The target is a bacterial hypervirulence associated protein TUDOR domain-containing protein.

Target sequence: MTFNKGDQVKWSSHSGEASGRVVRVAHEDGEVSGFQYRATQDDPRYIIEVEGGKHVAHTADALSKA

Starting antibody Fv, with heavy (HC) and light (LC) chains each numbered sequentially: VH: QVQLVQSGAEVKKPGASVKVSCKGSGYTSTNAIDHWVRQAPGQRLEWIGEIDPESRRTYYNQKFKGRVTLTVDISASTAYMELSSLRSEDTAVYYCARNEQLEDSDQPNIVWGQGTLVTVSS VL: DVVMTQSPLSLPVTPGEPASISCRSSQSLLNSNGKNYLNWYLQKPGQSPQLLIYGASKRLSGVPDRFSGSGSGTDFTLKISRVEAEDVGVYYCMQSPKRPYTFGQGTKVEIK

Here is the predicted structure of the unmutated complex.
């Protein structure tokens, strides 16, 4: 499954469900909000804005449409 | 800040393998990358490799190519490093380090395990 | 590989006096985003490494203000304005975006 800029997405962790909006798709390593994420052309990371304006980076497999 | 707990010291013969575990309290809703680093007696820190728990993608220091395997068990909150074909120069303290994105700060957060001494001797 | 070179390798210091540690990288650590990916770690005797300075100059929360980092590109410095007994250990610089990630040789700081 793939996602586009503007999509509302959700993912889960041991602490519960989180959600946010996709703001871009990264195809190479980079950094968001102090974290150096890993990405490639074949395994991109979706850059997601969460409440408070912080960004996180998740793979498609971690995400679902909200 | 969560402490990482590593498995205990190991004594191995040349040619054997060792698997070191590194357990945390769980992966958060933010990001993490698990790194492995070693330190031979009196030597500098040496990066072994990393694993991204989401994609399971690994990157290895080419010095260890073919001998190291990094894995993760997300449900057990545990990362593993396996090093095969052990030689005496592999005697070192092996550390895991989790670079974990903080929810309330943009500063880095790198949590280290206590280290696991692996001794390789004939 | 990016080679990280520290000097001095041994640094005995009288308590209350300053210390200065140099780190040079064989390639620029200045990323296109304007950040220098250079960290400073302290490994106290018998302990795991702990991060002190990131981004060449930014102090991690909880690190005393007597520690300061500076430099850009290939030349970096860690300074301790007044060395205290708790500051003993081995200091390492490290670069992180260029694989394999590499550390300097370490600088052993001890009280004389």
């Amino acid at each position: 499954m793939t996602f586009n800029k503007g999509d509302q997405v959700k993912w889960s962790s041991h602490s519960g469900e989180a959600s946010g909006r996709v703001v871009r798709v990264a195809h190479e390593d980079g950094e968001v909000s102090g974290f150096q994420y890993r990405a490639t052309q074949d395994d991109p990371r979706y850059i997601i804005e969460v409440e408070g304006g912080k960004h996180v980076a998740h793979t498609a497999d971690a995400l679902s449409k909200a | 800040q969560v402490q990482l707990v590593q498995s205990g010291a190991e004594v191995k013969k040349p040619g054997a393998s060792v698997k070191v575990s590194c357990k945390g309290s769980g992966y958060t809703s933010t990001n993490a990358i698990d790194h492995w680093v070693r330190q031979a007696p009196g030597q500098r820190l040496e990066w072994i490799g990393e694993i991204d728990p989401e994609s399971r993608r690994t990157y290895y220091n080419q010095k260890f190519k073919g001998r190291v395997t990094l894995t993760v068990d997300i449900s057990a909150s545990t990362a593993y490093m396996e090093l095969s074909s052990l030689r005496s120069e592999d005697t070192a303290v092996y550390y895991c380090a989790r670079n974990e994105q903080l929810e309330d700060s943009d500063q880095p957060n790198i949590v280290w395990g206590q280290g696991t001494l692996v001794t390789v001797s004939s | 590989d990016v080679v990280m070179t520290q000097s001095p390798l041994s640094l005995p210091v009288t308590p209350g006096e300053p210390a200065s540690i140099s780190c040079r990288s064989s390639q620029s650590l200045l990323n296109s985003n304007g950040k220098n990916y250079l960290n400073w770690y302290l490994q106290k005797p018998g302990q795991s490494p702990q991060l002190l300075i990131y981004g060449a100059s930014k102090r991690l929360s909880g690190v005393p203000d007597r520690f300061s980092g500076s430099g850009s590109g290939t030349d970096f410095t860690l300074k301790i304005s007044r060395v205290e007994a708790e500051d003993v250990g081995v200091y390492y610089c490290m670069q992180s975006p260029k694989r394999p990630y590499t550390f300097g040789q370490g600088t052993k700081v001890e009280i004389k």

All structures and outcomes here are computed predictions, not measurements, and real binding may differ.

## Variant 1

Is HC Q107E predicted to strengthen or weaken binding to the target?

Prediction: It is expected to strengthen binding. Neither glutamine nor glutamate at this CDR-H3 position keeps a steady contact with the target, so the contacts do not explain the gain. The mutation enters the parent sequence, the best design so far.

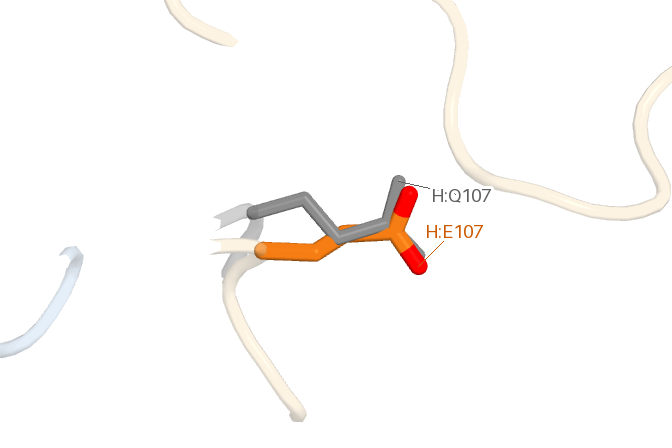
HC Q107E, with the old side chain gray and the new one orange; target residues, blue in other close-ups, are too distant to be drawn. In every panel, a dashed line is a polar contact in that particular model; the text follows the consensus of the predictions, so the two can differ.

## Variant 2

Do HC S29D, I33G, S55D and S105T improve binding, or are they a liability?

Prediction: They are a severe liability in the model, which cannot place the antibody reliably. In the parent sequence, HC S29 hydrogen-bonds to the backbone of target S12 and S13, and HC I33 rests against target F35 and R38. Adding charge at the first site or removing the side chain at the second could be responsible. The parent sequence stays.

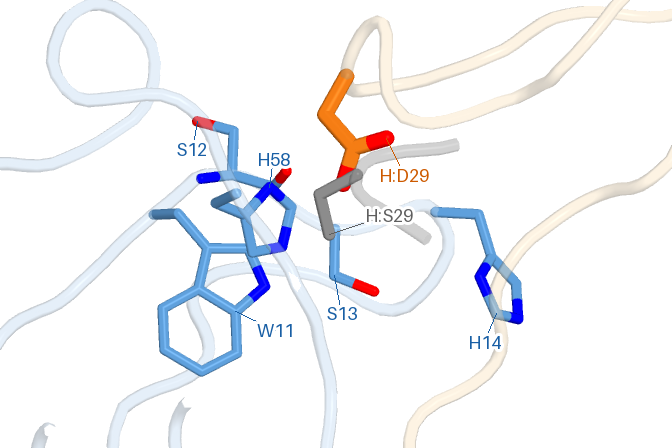
HC S29D with target W11, S12, S13, H14 and H58.

## Variant 3

Would you expect HC T28L, E54Y and N99V with LC Y37K to loosen this binder's hold?

Prediction: Yes, the modelled hold loosens greatly, and no dependable binding arrangement emerges. Tyrosine cannot reproduce the salt bridge from HC E54 to target R45, and lysine removes the LC Y37 ring from beside target E31 and Q36. Either may contribute, and the set is dropped.

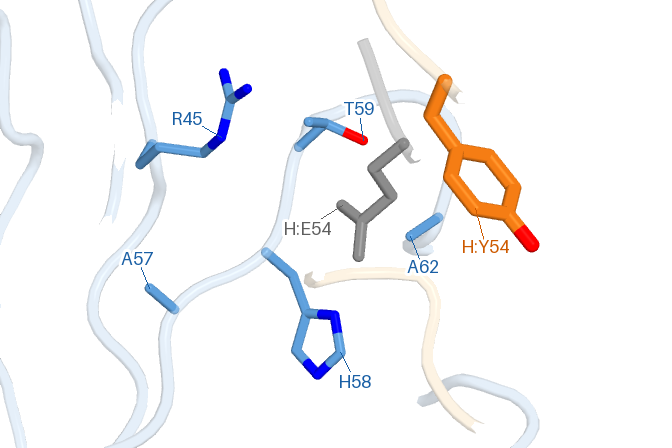
HC E54Y with target R45, H58, T59 and A62.

## Variant 4

Is the interaction likely to be reinforced by HC N31V?

Prediction: No, it is predicted to be badly undermined. This CDR-H1 asparagine hydrogen-bonds to the backbone of target A57. Valine still touches target F35, but its side chain cannot make that bond, and the salt bridge from HC D106 to target K54 also disappears. The site seems to need a polar group, so asparagine stays.

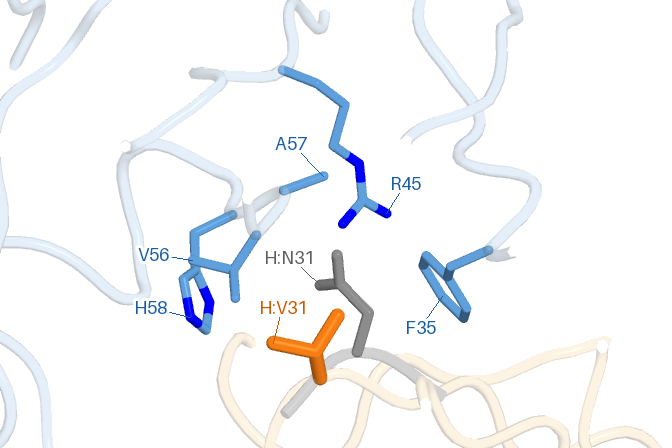
HC N31V with target F35, A57 and H58.

## Variant 5

Are HC D34S and L102F with LC R99L and Y101D expected to be affinity-enhancing or affinity-reducing?

Prediction: Expected to be enhancing. In CDR-L3, LC R99L gives up a salt bridge to target D29 but replaces a positive charge near target R38 with nonpolar contact. LC Y101D turns a hydrogen bond to that arginine into a salt bridge. HC F102 meets target H14, while HC position 34 remains out of contact.

Better charge matching is a plausible cause, although the antibody also shifts and no mutation is isolated. All four join the parent sequence.

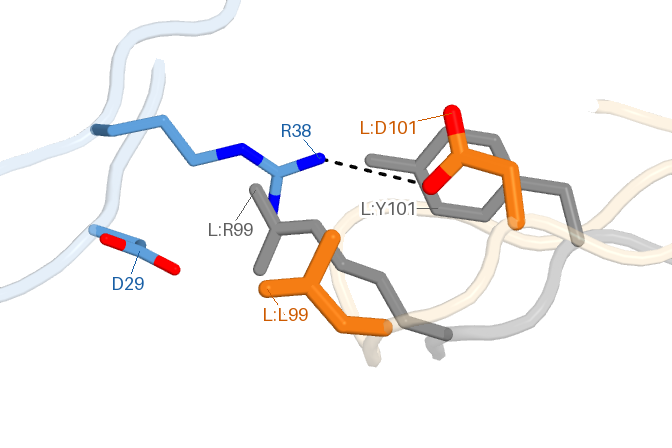
LC R99L and Y101D with target D29 and R38.

## Variant 6

Are HC I33Y and P53G with LC P97G predicted to strengthen or weaken binding?

Prediction: They are expected to strengthen it. HC I33 in CDR-H1 touches only target F35. Tyrosine also reaches target Y37, R38 and R45, hydrogen-bonding to R45 and the R38 backbone. Its large ring and hydroxyl seem suited to this aromatic and polar patch, though the glycines could help indirectly through loop shape. All three are carried forward.

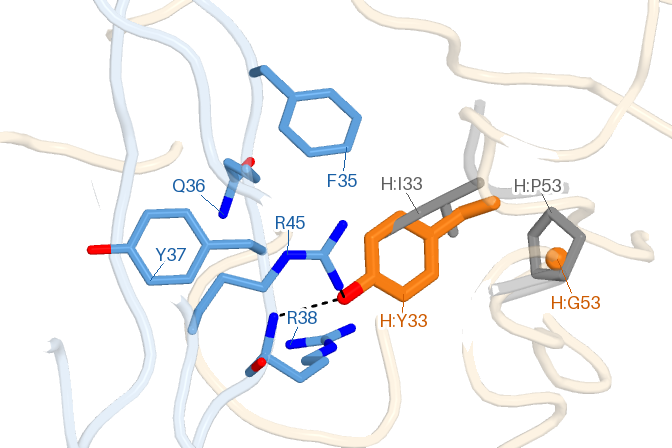
HC I33Y and P53G with target F35, Y37, R38 and R45.

## Variant 7

Do HC Y33Q and E100N with LC S96N improve binding, or are they a liability?

Prediction: They are a major predicted liability. HC Q33 retains target F35 and bonds to the backbone of target Q36, but loses the tyrosine's other partners. Contacts at the other mutated positions change little, which points to the missing ring without proving it. None is kept.

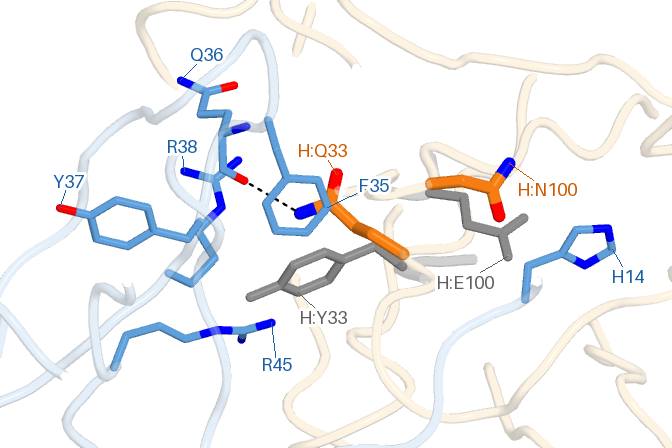
HC Y33Q and E100N with target F35, Q36, Y37, R38 and R45.

## Variant 8

Would you expect HC Q101T to loosen the hold on the target?

Prediction: No, the computed hold is about the same. Threonine preserves this CDR-H3 position's contacts with target F35 and V56 and its hydrogen bond to the target A57 backbone. A shorter polar side chain apparently suffices, but the parent sequence keeps glutamine.

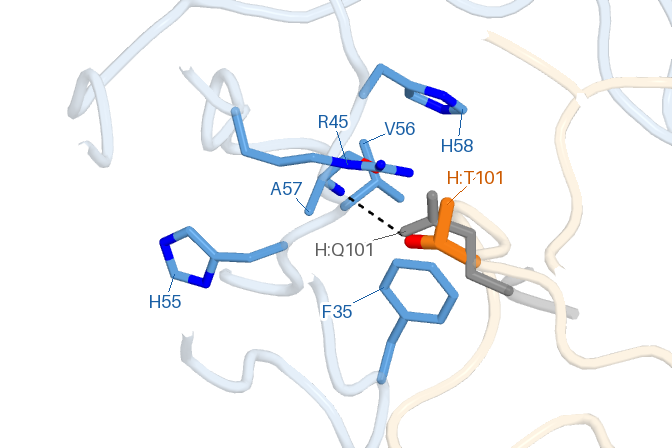
HC Q101T with target F35, V56, A57 and H58.

## Variant 9

Is the interaction likely to be reinforced by HC E100A and E103T with LC Y37N?

Prediction: No, the modelled interaction is undermined. HC E103 in CDR-H3 lies against target W11, A18 and V50 and hydrogen-bonds to W11, whereas threonine reaches only V50. LC N37 bonds to target Q36 but loses target E31. Shorter reach may explain the decline, and the variant is set aside.

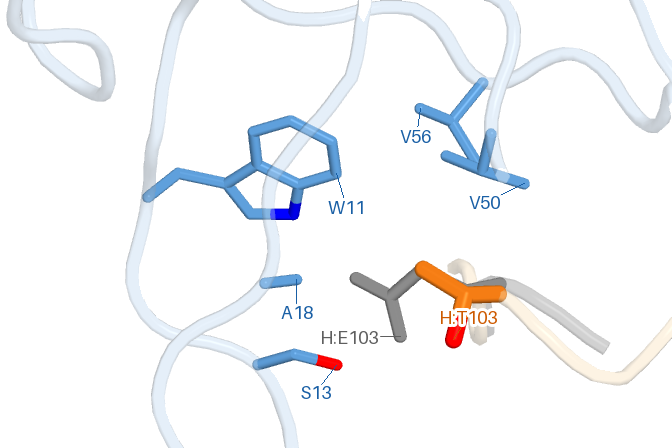
HC E103T with target W11, A18 and V50.

## Variant 10

Are HC T28S, E54K and F102N expected to enhance or reduce affinity?

Prediction: Expected to reduce it sharply. In CDR-H2, HC E54K forfeits the salt bridge to target R45 and hydrogen bonds to target H58 and T59. HC F102N trades ring contact with target H14 for a backbone hydrogen bond to target K54. Both changes may matter, and the parent sequence stands.

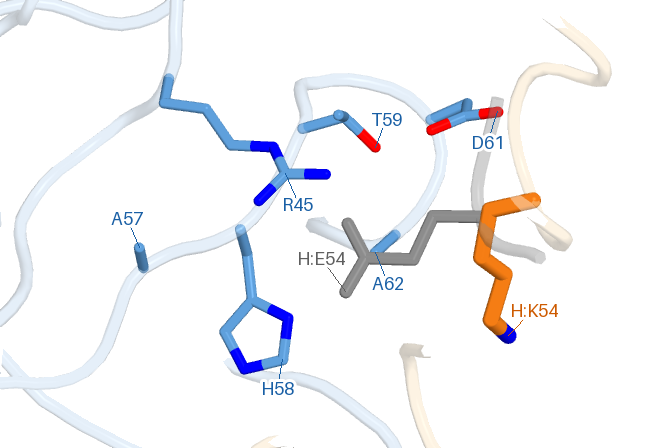
HC E54K with target R45, H58, T59 and D61.

## Variant 11

Is HC Y27F predicted to strengthen or weaken binding?

Prediction: Neither; predicted binding stays about the same. This CDR-H1 tyrosine has no lasting target contact in the parent sequence. Phenylalanine leans on target H14, apparently to little benefit, and is not adopted.

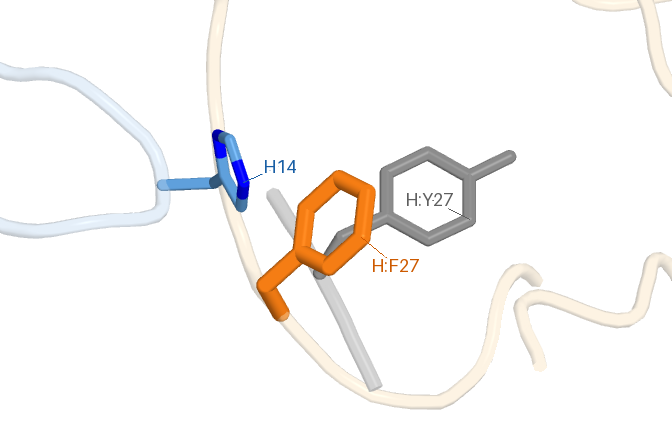
HC Y27F with target H14.

## Variant 12

Does LC S96T improve binding, or is it a liability?

Prediction: Neither; it is modelled as neutral. Threonine retains a hydroxyl and the same hydrogen bonds to target Q36, which probably explains the tolerance. Serine remains.

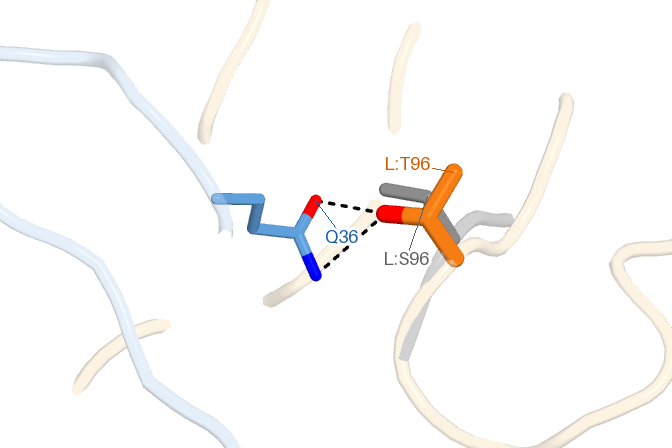
LC S96T with target Q36.

## Variant 13

Would you expect HC E100L to loosen the binder's hold?

Prediction: No, the predicted hold is essentially unchanged. This CDR-H3 glutamate only grazes target H14 and F35, and leucine only brushes F35, so little seems to depend on the charge. The parent sequence is retained.

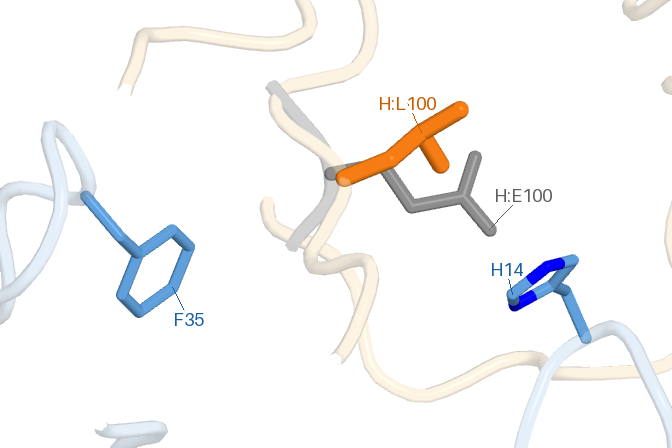
HC E100L with target H14 and F35.

## Variant 14

Is the interaction likely to be reinforced by HC E54K alone?

Prediction: No, it is predicted to be undermined. Lysine keeps contact with target A62 but loses the bonds to target R45, H58 and T59, suggesting that this site prefers an acid. The decline is smaller than in variant 10, so the accompanying mutations there probably add harm. Glutamate stays.

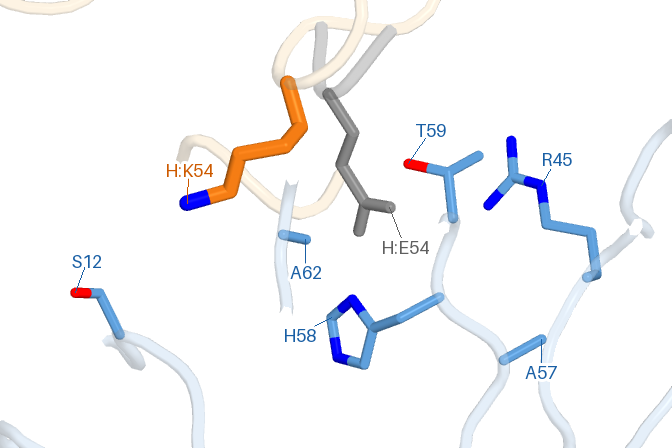
HC E54K with target R45, H58, T59 and A62.

## Variant 15

Are HC Y27L and E103M with LC Y37L and S96K expected to enhance or reduce affinity?

Prediction: Expected to reduce it. HC M103 still touches target W11 but loses the hydrogen bond, and LC L37 loses target E31. LC K96 gives up hydrogen bonds to target Q36 and brings positive charge near target R38. HC position 27 stays out of contact. The cost may be shared, and the set is discarded.

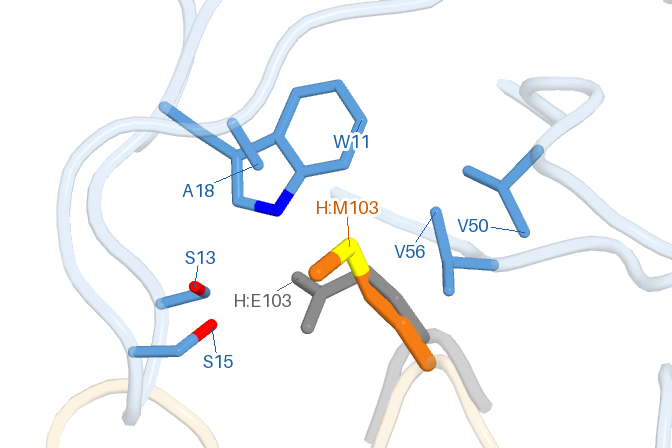
HC E103M with target W11, A18, V50 and V56.

## What the target wants

The best design is variant 6, which also carries the mutations of variants 1 and 5. It is predicted to bind far better than the starting antibody, with a confidently modelled interface.

Final sequence: VH: QVQLVQSGAEVKKPGASVKVSCKGSGYTSTNAYSHWVRQAPGQRLEWIGEIDGESRRTYYNQKFKGRVTLTVDISASTAYMELSSLRSEDTAVYYCARNEQFEDSDEPNIVWGQGTLVTVSS VL: DVVMTQSPLSLPVTPGEPASISCRSSQSLLNSNGKNYLNWYLQKPGQSPQLLIYGASKRLSGVPDRFSGSGSGTDFTLKISRVEAEDVGVYYCMQSGKLPDTFGQGTKVEIK

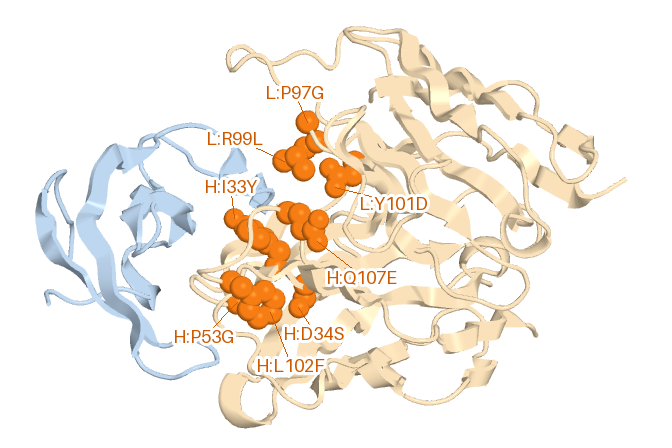
The final complex, with the target pale blue, the binder pale orange and side chains that differ from the start as orange spheres.

The predictions favor acids facing the target's basic residues: HC E50 and LC D101 at target R38, HC D52 and E54 at target R45, and HC D106 at target K54. Conversely, HC R57 and LC K35 pair with target D43 and E31.

They also favor aromatic rings at HC 33, HC 102 and LC 37 and a long polar side chain at HC 103, though that evidence comes from combined mutations. Hydrogen-bonding residues suit HC 31 (asparagine), HC 101 (glutamine or threonine) and LC 96 (serine or threonine).

The predictions argue against valine at HC 31 and lysine at HC 54 and, less directly, against shrinking HC 33 or placing positive charge beside target R38.